The target is nucleoside 2-deoxyribosyltransferase from a Caldilineaceae bacterium.

Target sequence: MPMQNIAICGSMTFIEQMRALCNELEAKGHRVFLPQDDEFDYQMRNAEAQIARKQKYIDDHLTKIRMSDAVLIANYDKHGVAGYIGPNTLMEMAFAYALGKEIWLLHAPGAQACQVEVLGLQPTVLEGFLQHLPNK

Starting nanobody, numbered sequentially along its chain: QVQLVETGGGLVQPGGSLRLSCTASGFIVSQYRMTWYRQAPGKQRELVAVIYGRFASTNYTDSVRGRFTISRDNTKNMVYLQMNSLKPEDTAVYYCNVGSSDSWGQGTQVTVSS

The two are predicted to dock like this:
């Protein structure tokens, strides 16, 4: 079965779930990149520092996606939204799209502002079952 | 409201060809892993072919590789199985499935016999 390089993308709120996904994918022989906590503080004051840290976050995630065959979008429920996708995750989906990578969406996205954009990026919806990912 | 309707089965002689069709409603086929399964009498349902992803990646069980081709038409929301060089061992009811659904249609019977 061919190994794939898979970048997991999602809110850090879901870090424990994303670790579990990582363990399951690695058990199937895949190489997995987890998202990195960027320590970004949106409550704080210095917009120039926030923008500079966001630039680095973006560049780092783009590098991970370039090294991957696919991204796996860990879109669990958040804020009363089924299959939540935040701004960072939407950017990462767009990077994967532009770089010709497969986009695997763990759950169908519920009603939210970016739903049409998410579906327009041509993801494959897995319905929460990793057995949909190709072993070969 | 998800529905999958299989058509195109029939009786053919060994070496013949058939094209199965799966008409999907209630979802968009390109957004899911789509699979053909088959079940011969007295046997468990087995995977035959799969198509997934925006680049239409495919895979096949070894016994049909090189003879069967899965494809999809996203504008008609349909999935196909082109079956060439049919053998008696291919005799089964063929089912189309979406993702990991445990909901099955009636299937379409393929019988390969002299």
């Amino acid at each position: 079965m061919p190994m794939q390089n898979i970048a997991i993308c999602g809110s850090m709120t879901f870090i424990e779930q994303m670790r579990a996904l990582c363990n399951e994918l690695e058990a199937k022989g895949h190489r997995v990149f987890l998202p990195q906590d960027d320590e970004f503080d949106y409550q704080m004051r210095n917009a120039e520092a926030q923008i500079a840290r966001k630039q680095k976050y973006i560049d780092d995630h783009l590098t991970k996606i370039r090294m991957s065959d696919a991204v796996l979008i860990a879109n669990y429920d958040k804020h009363g939204v089924a299959g939540y996708i935040g701004p960072n995750t939407l950017m990462e989906m767009a990077f994967a799209y532009a770089l010709g990578k497969e986009i695997w969406l763990l759950h169908a996205p519920g009603a939210q502002a970016c739903q049409v954009e998410v579906l327009g990026l041509q993801p494959t919806v897995l319905e929460g079952f990793l057995q949909h990912l190709p072993n070969k | 409201q998800v529905q999958l309707v299989e058509t195109g089965g029939g009786l053919v002689q060994p070496g013949g060809s058939l094209r199965l069709s799966c008409t999907a409603s209630g979802f968009i086929v390109s957004q899911y892993r789509m699979t053909w399964y088959r079940q011969a009498p007295g046997k468990q349902r087995e995977l035959v072919a799969v198509i997934y992803g925006r680049f239409a990646s495919t895979n096949y069980t070894d016994s049909v590789r090189g003879r069967f081709t899965i494809s999809r038409d996203n504008t008609k929301n349909m999935v196909y199985l082109q079956m060439n060089s049919l053998k008696p061992e291919d005799t089964a009811v063929y089912y189309c499935n979406v993702g990991s659904s445990d909901s099955w249609g009636q299937g379409t019977q393929v019988t390969v016999s002299s």

All structures and binding effects described here are computed predictions, not laboratory measurements.

## Design 1

Binder G53, in CDR2, hydrogen-bonds through its backbone to target T124, while S100, in CDR3, has no steady contact. What do the mutations G53S and S100N do together?

Result: The predicted effect is strongly negative, and no reliable binding pose emerges. Position 53 may need glycine's small size or backbone freedom, though either mutation could be responsible.

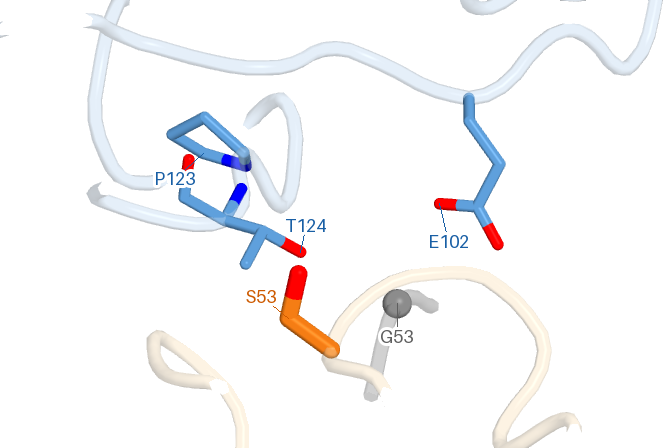
G53S is overlaid on the earlier pose near target E102, P123 and T124, with the old residue gray, the new one orange and the target's residues blue. The close-ups each come from a single predicted structure, whose polar contacts are dashed; only those that persist from model to model count as bonds in the text.

## Design 2

Binder F55 rests against target G100 and E102, and binder S57 grazes E102. How does the starting design respond to F55L with S57R?

Result: The predicted effect is large and negative, leaving the nanobody's placement uncertain. Leucine may be a poor substitute for a flat ring against this target loop, or arginine may be too bulky.

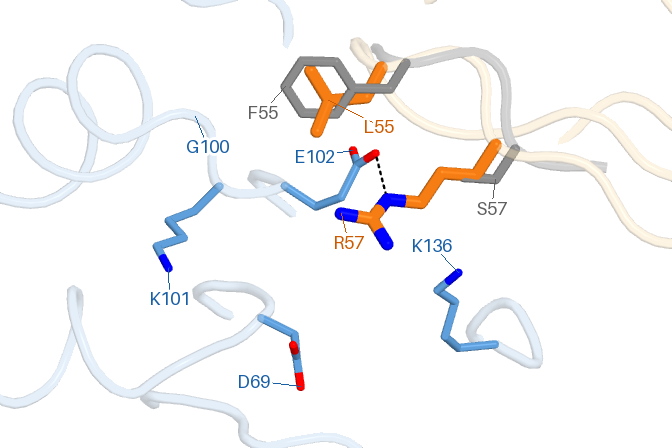
F55L and S57R are shown with target G100, K101 and E102.

## Design 3

Binder Y32, in CDR1, lies against target V125, and binder F55 against target G100 and E102. What follows from Y32S plus F55A?

Result: The pair has a strongly negative predicted effect, with no dependable pose. Removing both aromatic rings probably costs too much packing surface, but their separate contributions are unknown.

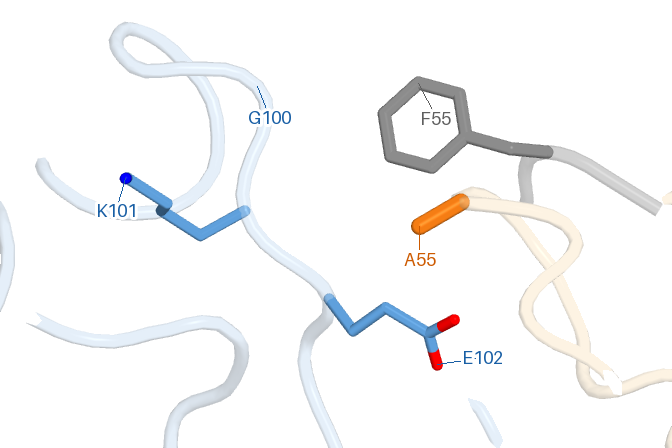
F55A appears beside target G100, K101 and E102.

## Design 4

Binder G53 has its backbone bond to target T124, and binder S100 lacks a steady partner. What if G53S is paired with S100G?

Result: Again the predicted effect is strongly negative and the pose unresolved. G53S is shared with design 1, making it the likelier cause, although it is never tested alone.

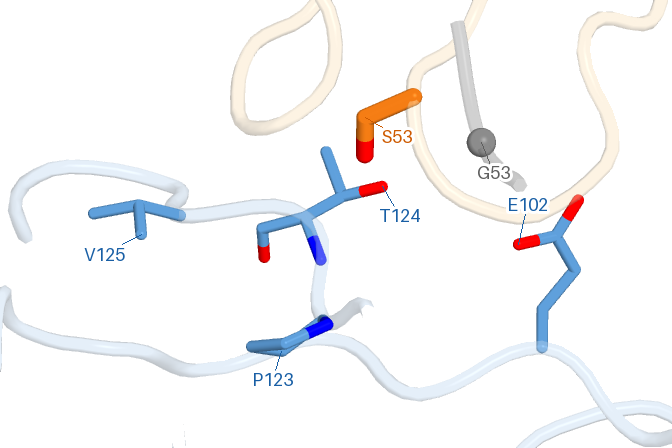
G53S is laid onto the earlier pose among target E102, P123, T124 and V125.

## Design 5

S100T adds a methyl group to the binder's unengaged serine while keeping a hydroxyl. What does it do alone?

Result: The predicted effect is neutral, so the starting nanobody remains the best design so far. T100 hydrogen-bonds to target E127 and touches target F129, but these new contacts bring no clear gain.

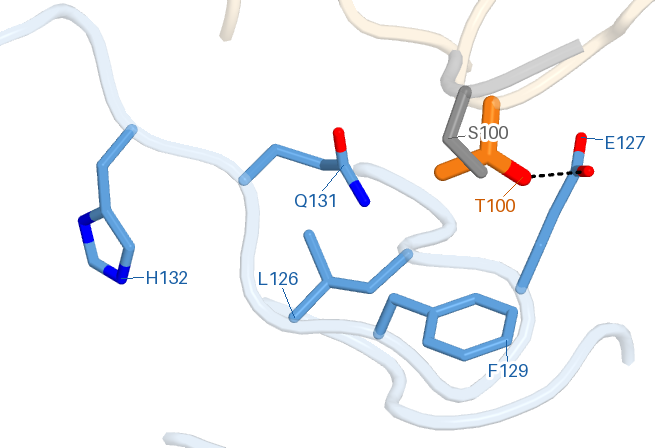
S100T is shown near target E127, F129 and H132.

## Design 6

Binder Q31 shares a backbone-to-backbone hydrogen bond with target V125, and binder Y52 only brushes target E102. How do Q31L and Y52E fare?

Result: The predicted effect is about neutral, and the pair is not kept. L31 retains the backbone bond and adds packing against target Q122 and P123, while E52 meets target P134. A gain from leucine might be offset by placing a charge beside nonpolar proline, or both mutations may matter little.

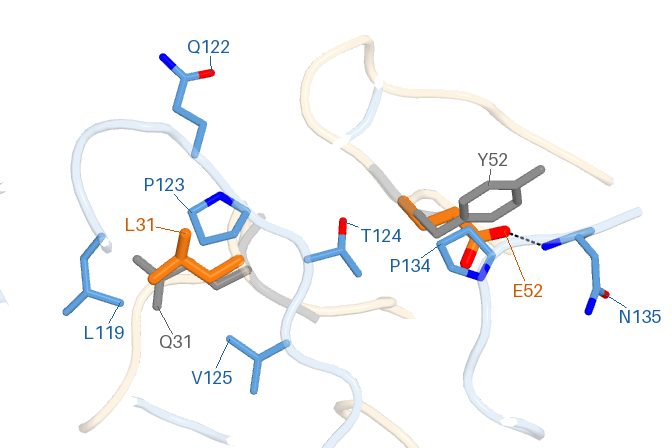
Q31L and Y52E appear with target Q122, P123, V125 and P134.

## Design 7

Binder Y32 contacts target V125. Binder R54 lies against target Y97 and Q122, hydrogen-bonds to the Y97 backbone, and uses its own backbone to bond with target E102. What comes of Y32F with R54W?

Result: A large negative effect is predicted, without a trustworthy pose. Tryptophan probably cannot reproduce arginine's flexible reach and hydrogen bonding, though losing the tyrosine hydroxyl may also count.

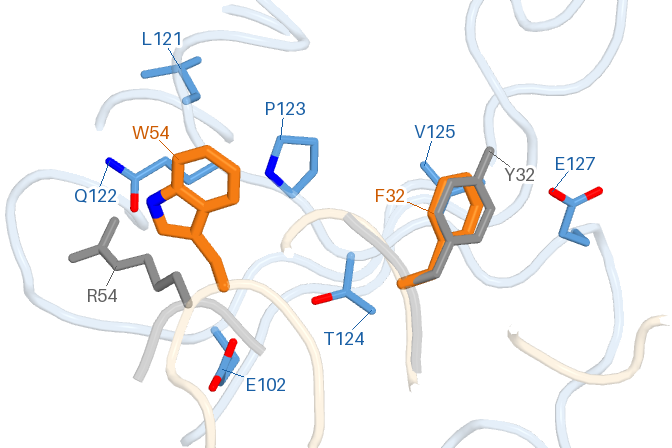
R54W and Y32F are overlaid on the earlier pose near target E102, Q122, V125 and E127.

## Design 8

Binder R54 engages target Y97, E102 and Q122. What happens with R54M alone, which offers a long but uncharged side chain?

Result: The predicted effect is strongly negative, and the binder cannot be placed with confidence. Length and flexibility appear insufficient. Arginine's guanidinium group likely matters because it donates a hydrogen bond to the backbone of target Y97, which methionine cannot do.

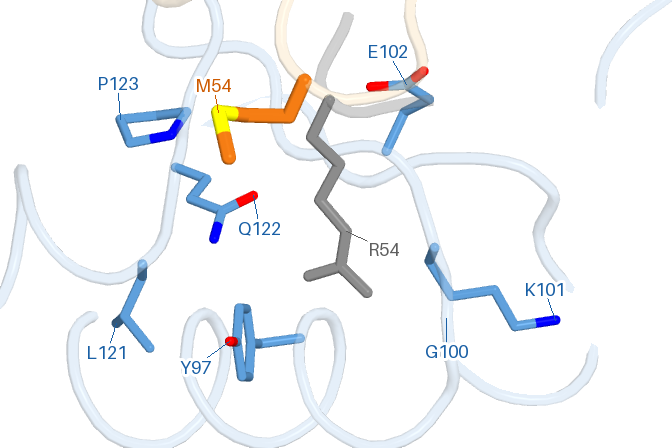
R54M is laid onto the earlier pose beside target Y97, K101, E102 and Q122.

## Design 9

Binder Y32 leans on target V125, while binder Y52 hardly reaches target E102. What is the effect of Y32I and Y52H?

Result: The predicted effect is strongly negative, with no reliable pose to inspect. Branched isoleucine may fit poorly where a ring sat, but histidine's role cannot be separated out.

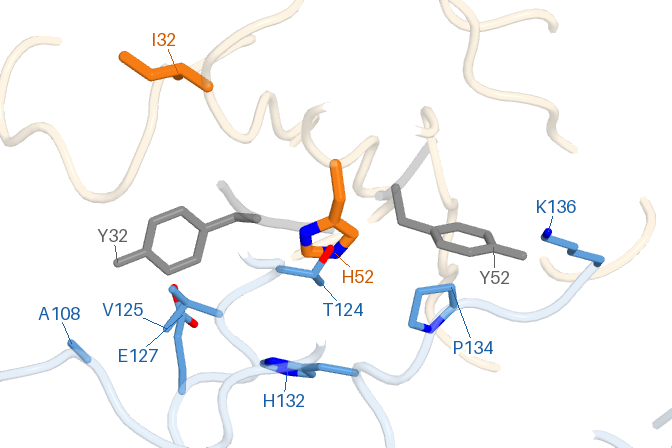
Y52H and Y32I are shown with target T124, V125, E127 and P134.

## Design 10

Binder Q31 bonds to the backbone of target V125, and binder S100 makes no lasting contact. What happens when Q31L and S100T are combined?

Result: The predicted effect is positive, and this becomes the best design so far. L31 keeps the backbone bond and nestles against target L119, Q122 and P123. T100 bonds to target E127 through both backbone and side chain, and touches target F129 and H132. Since S100T alone is neutral, leucine's nonpolar packing probably helps, though it may depend on threonine being present.

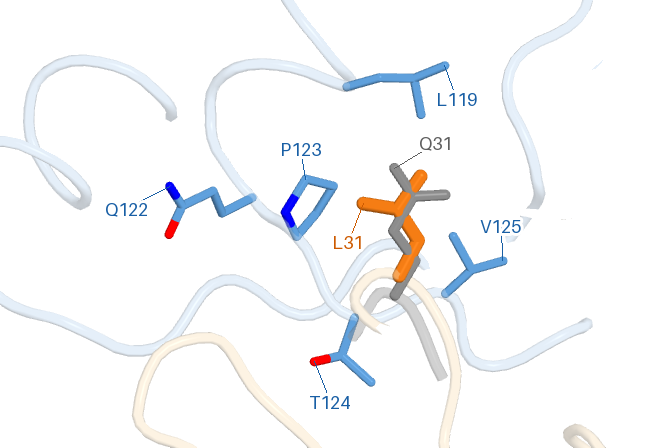
Q31L appears among target L119, Q122, P123 and V125.

## Design 11

Binder Y32 now contacts target V125 and E127, while binder T100 engages target E127, F129 and H132. How do Y32D and T100Q change things?

Result: Their predicted effect is large and negative, and no convincing pose remains. Aspartate removes the ring and may repel target E127, while the longer glutamine may not preserve threonine's hydrogen bonds. Neither is kept.

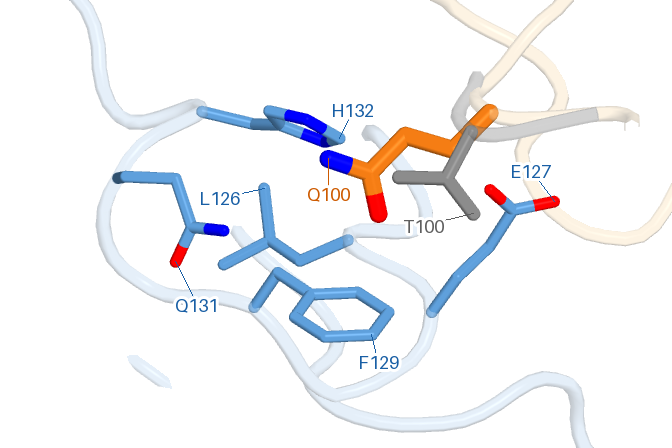
T100Q is overlaid on the earlier pose near target E127, F129 and H132.

## Design 12

In the best design so far, binder Y52 sits against target P134. What does Y52V do?

Result: The mutation has a positive predicted effect and is carried forward. V52 still touches target P134, and binder S57 now does too. Binder F55 gains packing against target K101 and a backbone hydrogen bond to target E102. The smaller side chain may let CDR2 settle closer to the target.

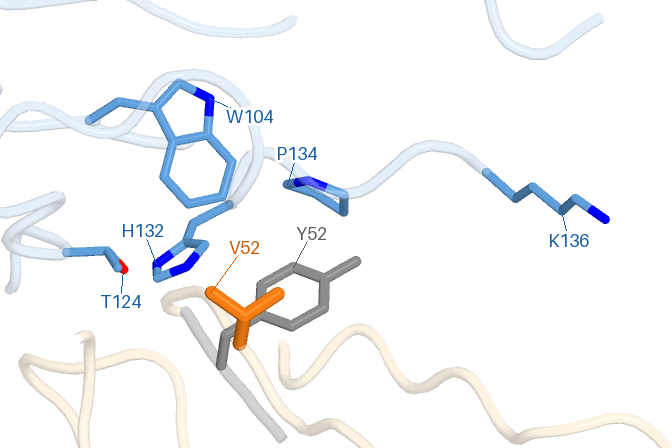
Y52V is shown with target W104, T124 and P134.

## Design 13

Binder Y32 spans target V125 and E127. What follows when Y32R places a positive charge near that glutamate?

Result: The predicted effect is negative, so tyrosine stays. R32 touches target E127 and forms a salt bridge with it, but leaves V125. Binder T100 loses both hydrogen bonds to E127 while gaining a backbone bond to target H132, and binder S57 loses target P134. Arginine seems to compete with T100 for the same glutamate, so the salt bridge may cost more than it brings.

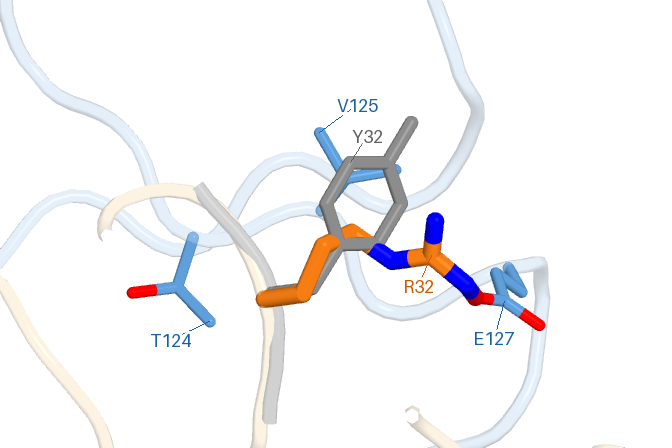
Y32R appears beside target T124, V125 and E127.

## Design 14

Binder S30 skims target P123 and T124, and binder V52 contacts target P134. What do S30T and V52I, each adding a carbon, do together?

Result: A positive effect is predicted, and both join the best design so far. I52 reaches target W104 and T124 as well as P134, whereas T30 stays peripheral. Fuller hydrophobic packing by isoleucine is the likelier explanation, though neither mutation is tested alone.

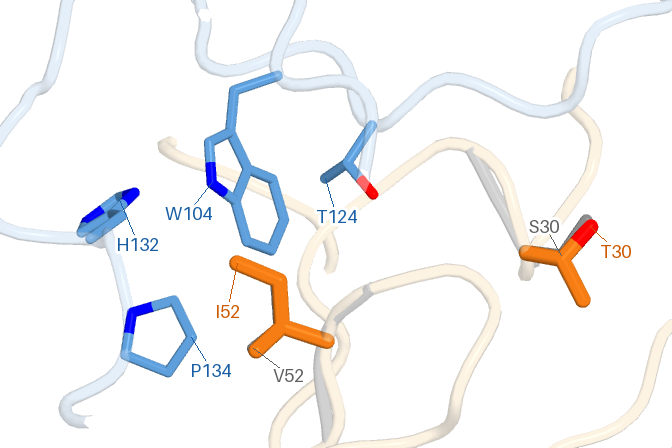
V52I and S30T are shown with target W104, T124, H132 and P134.

## Design 15

Binder L31 touches target L119, Q122 and P123 and bonds to the V125 backbone, while binder R33 rests on target H132. How do L31V and R33Y fare?

Result: The predicted effect is strongly negative, and both are dropped. V31 has no steady contact, even through its backbone, and Y33 meets target T124 instead of H132. Target E127 also loses its packing with binder Y32 and its bond to the backbone of binder T100. Valine's shorter reach, tyrosine's bulk or both may displace CDR1.

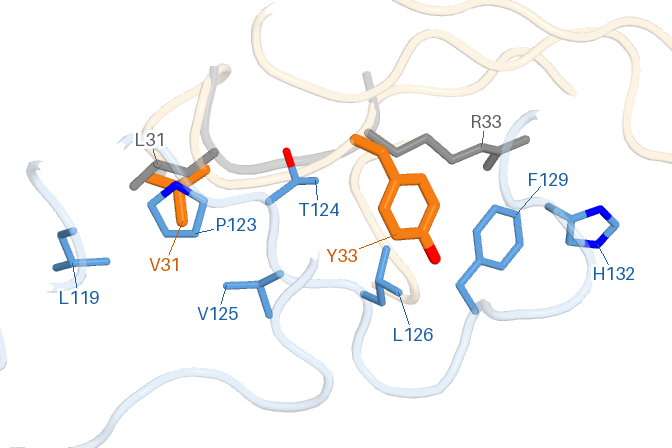
L31V and R33Y appear with target L119, P123, T124, V125 and H132.

## What the predictions favor

The best design overall is design 14, carrying S30T, Q31L, Y52I and S100T. Relative to the start, their combined predicted effect is strongly positive, and the interface is modelled with confidence.

Final sequence: QVQLVETGGGLVQPGGSLRLSCTASGFIVTLYRMTWYRQAPGKQRELVAVIIGRFASTNYTDSVRGRFTISRDNTKNMVYLQMNSLKPEDTAVYYCNVGTSDSWGQGTQVTVSS

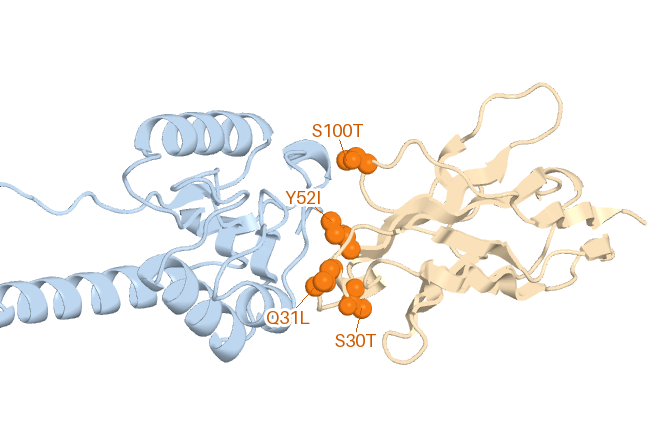
The final complex shows the target in pale blue and the binder in pale orange, with side chains that differ from the start as orange spheres.

In CDR1, the predictions favor leucine at binder position 31, covering target L119, Q122 and P123 while its backbone pairs with V125. They also favor tyrosine at 32, across target V125 and E127. Binder R33 is retained against target H132, although its own contribution is untested.

In CDR2, they favor a branched hydrophobic residue at 52, with isoleucine reaching target W104, T124 and P134. Arginine at 54 has direct support, and in the final design it bonds to the backbones of target Y97 and K101. Paired mutations suggest keeping glycine at 53, next to target T124, and phenylalanine at 55, along target G100 to E102. In CDR3, threonine at 100 is favored in combination with L31, offering a small polar partner for target E127 and packing against F129.

The predictions argue against removing the polar tip of binder R54 or trading Y32's ring for a charge. With less certainty, they also discourage enlarging G53, shrinking F55, or shortening L31 while placing a ring at 33. Overall, they favor closely fitted nonpolar side chains that leave the backbone hydrogen bonds intact.